# Changing a minibinder against a HEPN domain protein

The target is a MAE-28990/MAE-18760-like HEPN domain-containing protein from Alphaproteobacteria.

Target sequence: MALTVAQLSSQIEADLDWRHAELAVFRDLLTRDAGTGIRRRVLFRGAWAILYAHYEGFCKYSLQLMAEFLQGLPDCASLPHSTFLFVHDKSMRQAKSMATAEAYEFFRVTVEALRQAPPPVGIVETKSNLWPDLLQNILSDLDLQSYDVVPSPVLIKTLVARRNDIAHGQKVFIKDLTYYREYEDATSALMYELALAIVDRASKY

Starting binder: MKEISPSDLKGSPEEWAEAMVAATVAELRKARGDPEEQEEVLKLGRHFMRFLGFSDEDIAEIERRALEEFERLR

The two are predicted to dock like this:
Amino acid sequence: MALTVAQLSSQIEADLDWRHAELAVFRDLLTRDAGTGIRRRVLFRGAWAILYAHYEGFCKYSLQLMAEFLQGLPDCASLPHSTFLFVHDKSMRQAKSMATAEAYEFFRVTVEALRQAPPPVGIVETKSNLWPDLLQNILSDLDLQSYDVVPSPVLIKTLVARRNDIAHGQKVFIKDLTYYREYEDATSALMYELALAIVDRASKY
Amino acid sequence: MKEISPSDLKGSPEEWAEAMVAATVAELRKARGDPEEQEEVLKLGRHFMRFLGFSDEDIAEIERRALEEFERLR
């Protein structure tokens, strides 16, 4: 059963709500009870890791929902080429592996198959680090290239870089609450803009 | 997903162009009498040819040839 725009919007909103609630708890902890010394350093590093987890987690969840929505569209042939390739990923992988003599017959079989069955849903891959450039590529694959989802790309790049260092066991110093809040705000803005972009695009098909 | 380069295809560009014209004509004939199905065939064909590495100019020419042949066989 295909996702409706209302279902898509509702599920994205619910996911955003719990993430914001968790971030608010962490922000309160840092504001009121971070302490000093090792405790403070650990709490800020932990908060940074959690902040990144919500950035990547929301992007992956919401963009996968968009992919599922696109699969349900009745006129997939009218999608932009890169989006069409994403929606029909498995079928086009078969075409890539075929010998020249078989491509003629494959085109005929593929046209018939696409007309008769829903396409397989593409998988949104965020890899180890969701760099802004990777995110832009995923947005383009999902017909979201016209939206300005990442208003602070330098801040997001730094968010990813410092989380990567933390994940590799390095002593990353997160200066203070003001510094952390700048990245929290940039992350929240990105997640909000992505939610709006997905719902807006979906409503206009 | 990465598109196929024309150099990766087994066969000459002319052989592939001829194959695509023939395949498109065959599918247009299957859709006989339904202009929405015929337009869908052309849209799918353009995606497939672009994936195979044909330029937009070559795709337009292949499509033109297919439509001419389809009309001739009516």

All structures and binding outcomes here are computed, not measured.

## Design 1

Problem: The starting binder is the parent sequence. Is phenylalanine in place of its Trp16, with leucine in place of Thr24, predicted to be beneficial, detrimental or neutral?

Solution: Detrimental. No reliable pose emerges. Trp16 packs against target Thr100 and Ala103 and hydrogen-bonds to Thr100, while Thr24 only grazes target Phe107. Losing the larger ring may matter, but neither change is isolated.

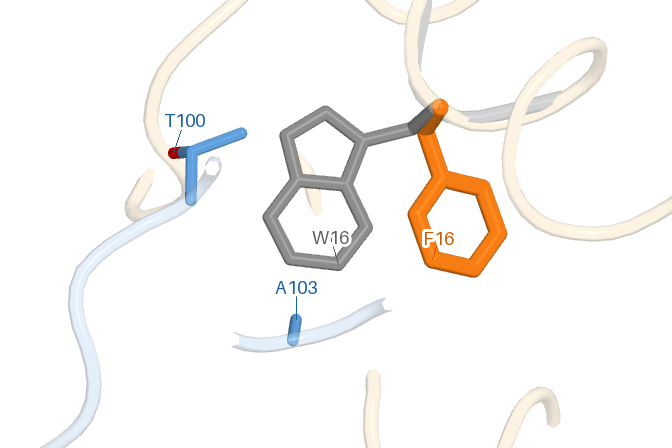
Phenylalanine (orange) in place of Trp16 (gray), overlaid on the parent pose near target Thr100 and Ala103 (blue). The close-ups each come from a single predicted structure, whose polar contacts are dashed; the text counts only contacts that most of the models share.

## Design 2

Problem: What is the expected outcome of asparagine in place of Glu27 and isoleucine in place of Leu44?

Solution: Probably unchanged binding, so the parent stays. Asn27 loses the salt bridge to target Arg108 but keeps its packing. Ile44 still meets target Phe84 and Val111, trading Ala77 for Leu114 and Arg115.

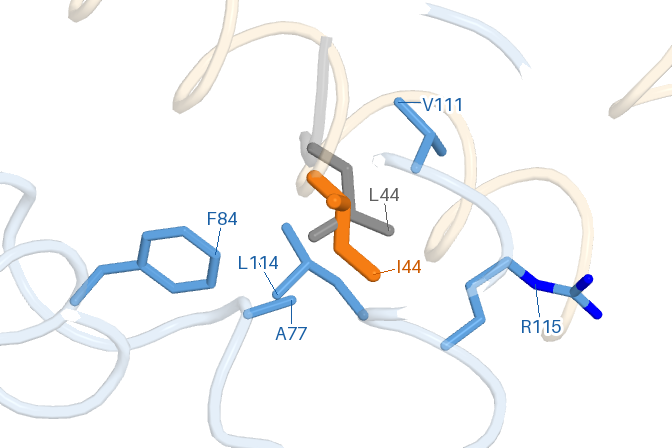
Isoleucine in place of Leu44, with target Ala77, Phe84, Val111, Leu114 and Arg115.

## Design 3

Problem: Is predicted binding worse or better with glutamine in place of Leu44 and arginine in place of Phe51?

Solution: Much worse, without a dependable pose. Leu44 normally rests against target Phe84 and Val111, and Phe51 against Leu85 and Met92. Polar side chains probably suit these greasy patches poorly.

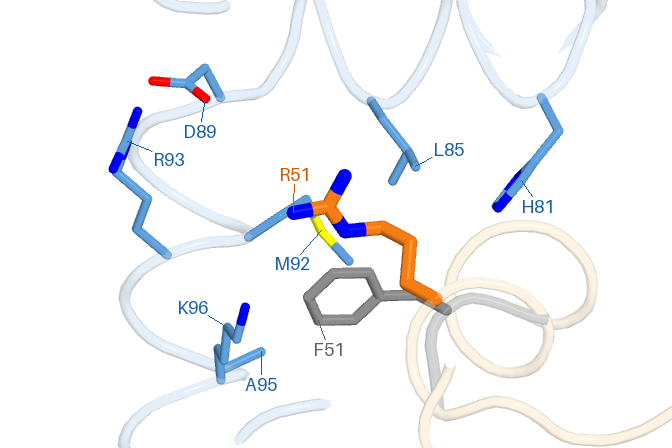
Arginine in place of Phe51, overlaid on the parent pose near target Leu85, Met92 and Lys96.

## Design 4

Problem: Do phenylalanine in place of Lys30 and glutamine in place of Arg50 hurt predicted binding?

Solution: Yes, severely, and the binder's placement becomes uncertain. Lys30 sits near the like-charged target Arg108, and Arg50 leans on target His81. Removing a repulsion might seem helpful, so these contacts leave the drop largely unexplained.

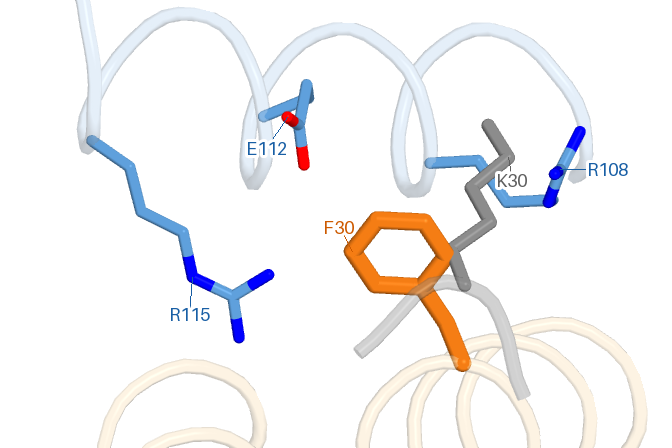
Phenylalanine in place of Lys30, with target Arg108, Glu112 and Arg115.

## Design 5

Problem: Is glycine in place of Lys10, with leucine in place of Trp16, likely to strengthen binding?

Solution: No, it probably weakens it, and no convincing pose appears. Both original residues hydrogen-bond to target Thr100, and Lys10 also touches Ala99. Smaller replacements may leave this loop poorly covered.

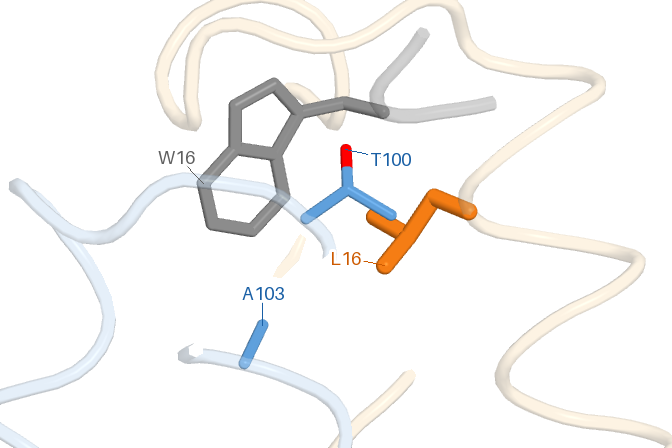
Leucine in place of Trp16, with target Thr100 and Ala103.

## Design 6

Problem: Is glutamine in place of Lys2, with tyrosine in place of Gly11, predicted to be beneficial, detrimental or neutral?

Solution: Detrimental, with the pose unresolved. Lys2 makes no lasting contact and Gly11 only brushes target Thr100, so contacts explain little. The binder's loop may need glycine's flexibility.

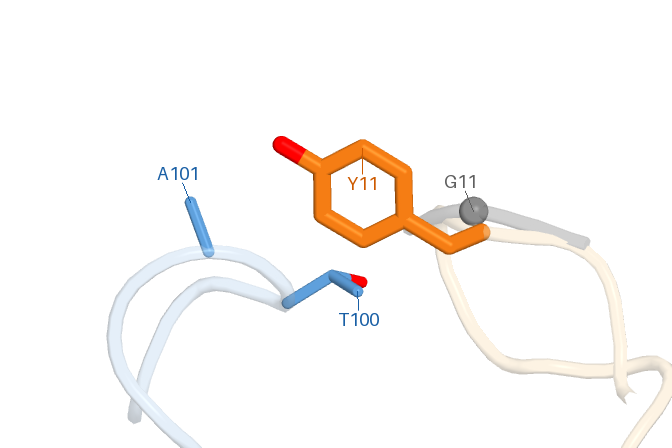
Tyrosine in place of Gly11, overlaid on the parent pose near target Thr100 and Ala101.

## Design 7

Problem: What is the expected outcome of aspartate in place of Glu3 and phenylalanine in place of Glu40?

Solution: Probably improved binding, and this becomes the parent sequence. Asp3 keeps the hydrogen bond to target His81. Where Glu40 hardly reaches the target, Phe40 nestles against Ala77, Leu114 and Arg115. That nonpolar packing plausibly helps, though it is not tested alone. The hydrogen bonds from Lys10 and Trp16 to target Thr100 disappear, suggesting they are dispensable.

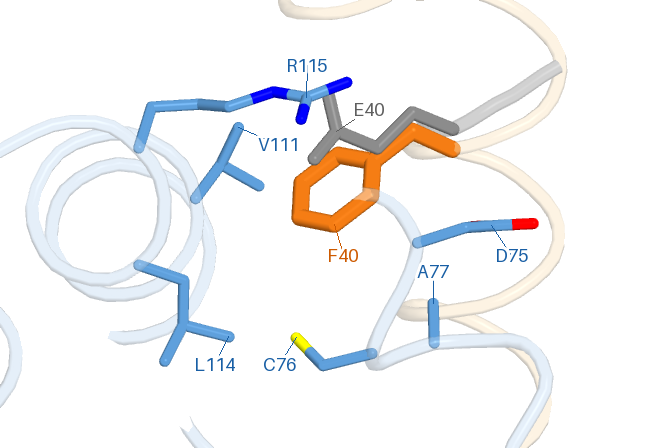
Phenylalanine in place of Glu40, with target Ala77, Leu114 and Arg115.

## Design 8

Problem: Is predicted binding worse or better with isoleucine in place of Phe48 and serine in place of Phe51?

Solution: Far worse, with no trustworthy pose. Both rings cover target Met92 and Ala95, with Phe48 also reaching Phe106 and Phe107. Shrinking them probably hollows out the hydrophobic core of the interface.

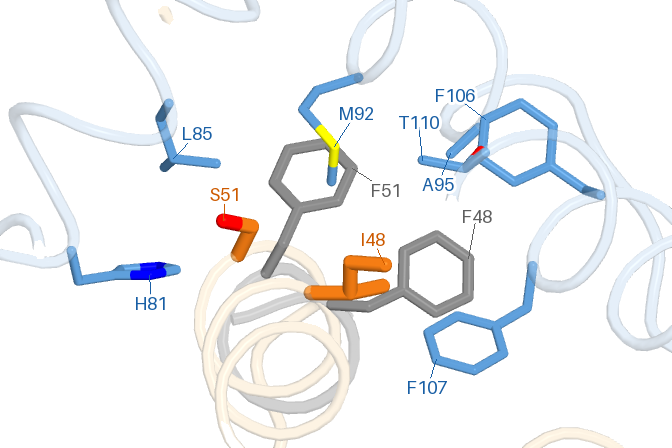
Isoleucine and serine in place of Phe48 and Phe51, overlaid on the parent pose near target Leu85, Met92, Phe106 and Phe107.

## Design 9

Problem: Do glutamate in place of Ala22 and tyrosine in place of Phe51 hurt predicted binding?

Solution: Yes, greatly. Glu22 still touches target Tyr104. Tyr51 keeps target Leu85 and Met92 but loses Ala95 and Lys96. The added hydroxyl may fit badly, or the new charge at position 22 may be responsible.

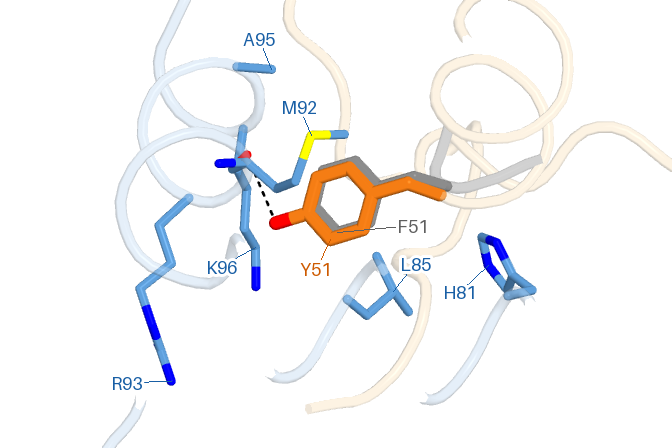
Tyrosine in place of Phe51, with target Leu85, Met92, Ala95 and Lys96.

## Design 10

Problem: Is glutamate in place of Asp8, with valine in place of Ala19, likely to strengthen binding?

Solution: Yes, likely, and both changes carry forward. Position 8 has no consistent contact either way. Val19 settles against target Ala103 and Tyr104, which alanine only skims. Filling that gap is a plausible, though unisolated, cause.

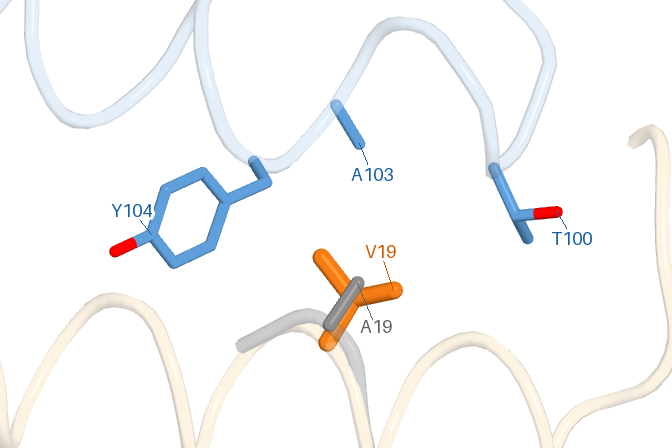
Valine in place of Ala19, with target Thr100, Ala103 and Tyr104.

## Design 11

Problem: Is isoleucine in place of Trp16, with phenylalanine in place of His47, predicted to be beneficial, detrimental or neutral?

Solution: Strongly detrimental, leaving the pose in doubt. Trp16 spans target Met98, Ala99, Thr100 and Ala103. His47 hydrogen-bonds to target His81 and the backbone of Ala77 and Leu79. Phenylalanine's ring cannot make those bonds, and isoleucine offers less surface than tryptophan, so either could contribute.

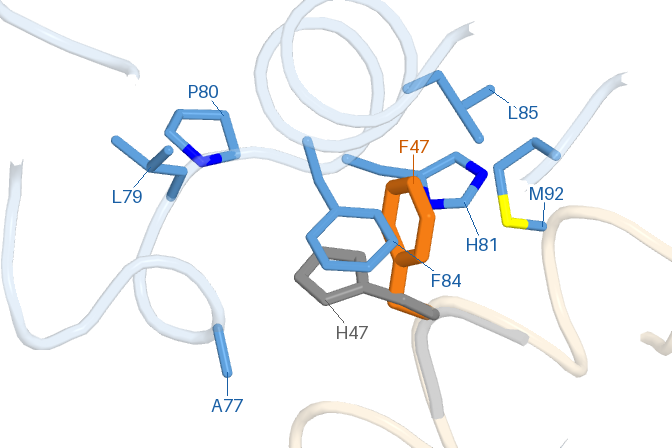
Phenylalanine in place of His47, overlaid on the parent pose near target Ala77, Leu79, His81 and Phe84.

## Design 12

Problem: What is the expected outcome of serine in place of Thr24 and tyrosine in place of Glu27?

Solution: Probably unchanged binding, so neither is kept. Ser24 loses a marginal contact with target Phe107. Tyr27 gives up salt bridges to target Arg108 and Arg115, but hydrogen-bonds to Arg108's backbone and still lies against Arg108 and Val111. Again, position 27 seems not to need its charge.

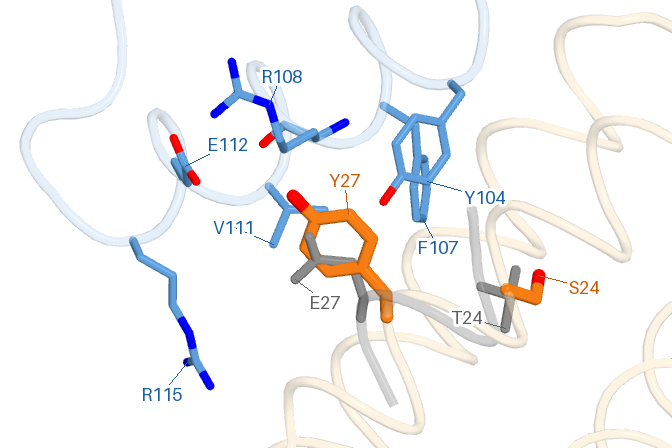
Serine and tyrosine in place of Thr24 and Glu27, with target Phe107, Arg108, Val111 and Arg115.

## Design 13

Problem: Is predicted binding worse or better with histidine in place of Lys30 and tyrosine in place of His47?

Solution: Much worse. His30 loses the salt bridge that lysine makes to target Glu112 in this parent. Tyr47 keeps the packing and backbone hydrogen bonds, but not the bond to target His81. Either polar loss could matter.

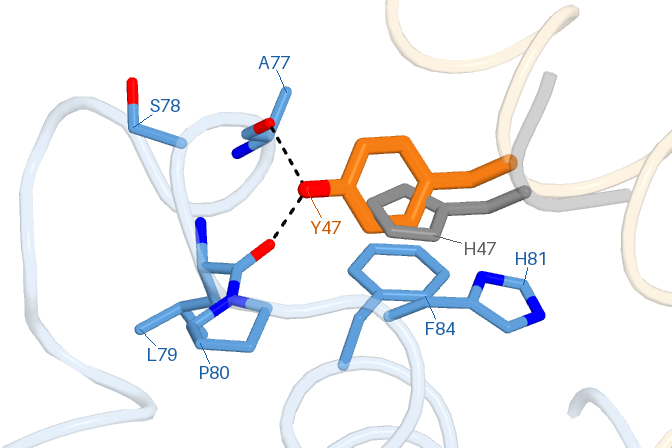
Tyrosine in place of His47, with target Ala77, Leu79, His81 and Phe84.

## Design 14

Problem: Do arginine in place of Lys30 and isoleucine in place of Lys43 hurt predicted binding?

Solution: Yes, it suffers. Arg30 stays near the positive target Arg108 and Arg115 without bridging to Glu112. Ile43 loses lysine's salt bridge to target Asp75, hydrogen bond to Ser78 and contact with Ala77. Both losses plausibly contribute.

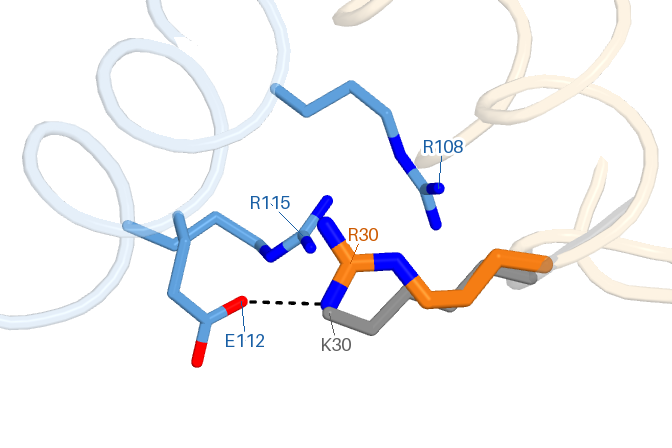
Arginine in place of Lys30, with target Arg108, Glu112 and Arg115.

## Design 15

Problem: Is leucine in place of Ala26, with valine in place of Arg50, likely to strengthen binding?

Solution: No, it probably weakens it. Leu26 contacts target Tyr104 instead of Arg108, and Glu27's salt bridge to Arg108 disappears. Val50 still touches target His81. Designs 2 and 12 tolerate losing that bridge, so the cause is unclear.

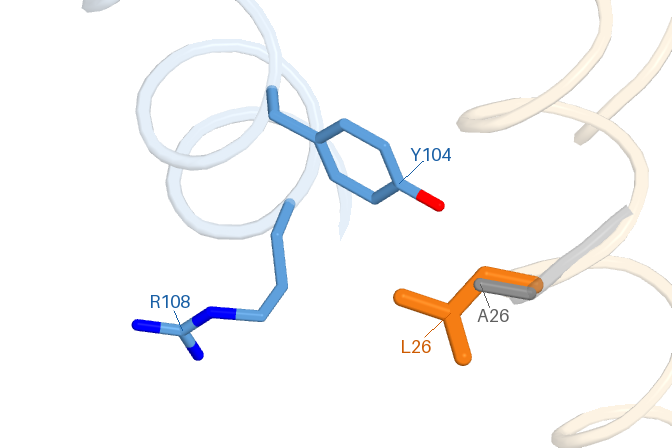
Leucine in place of Ala26, with target Tyr104 and Arg108.

## Design 16

Problem: Is serine in place of Glu37, with isoleucine in place of Met49, predicted to be beneficial, detrimental or neutral?

Solution: Beneficial, and both are kept. Ser37 exchanges glutamate's salt bridge and packing with target Arg115 for a hydrogen bond. Position 49 stays off the interface. The contacts do not explain the gain.

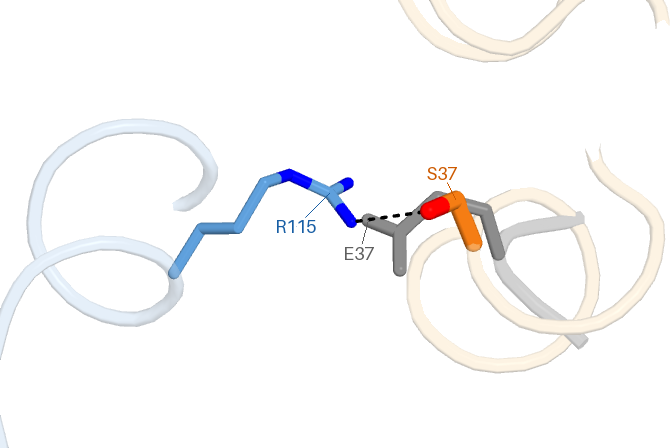
Serine in place of Glu37, with target Arg115.

## What the predictions favor

Design 16, which also carries the changes from designs 7 and 10, is best overall. It is predicted to bind far better than the start, with a confidently modelled interface.

Final binder: MKDISPSELKGSPEEWAEVMVAATVAELRKARGDPESQEFVLKLGRHFIRFLGFSDEDIAEIERRALEEFERLR

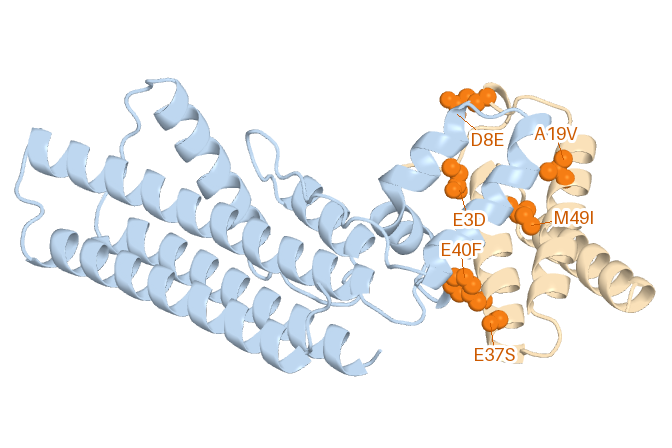
The final complex, with the target pale blue, the binder pale orange and changed side chains as orange spheres.

Because changes come in pairs, each position's preference is an inference. The predictions favor a hydrophobic core of binder Phe48, Phe51 and leucine or isoleucine at 44, covering target Phe84, Leu85, Met92, Phe106 and Phe107. Binder Phe40 extends it toward target Leu114, while Trp16 and Val19 cover the region from Met98 to Tyr104.

Among polar residues, they favor binder His47 bonding to target His81 and the nearby backbone, Lys43 facing target Asp75, Lys30 facing target Glu112, and Ser37 beside target Arg115. Binder position 27 tolerates uncharged replacements.

They argue against smaller or more polar core residues, replacing binder Trp16, His47, Lys30 or Arg50, and, more tentatively, enlarging Gly11, Ala22 or Ala26.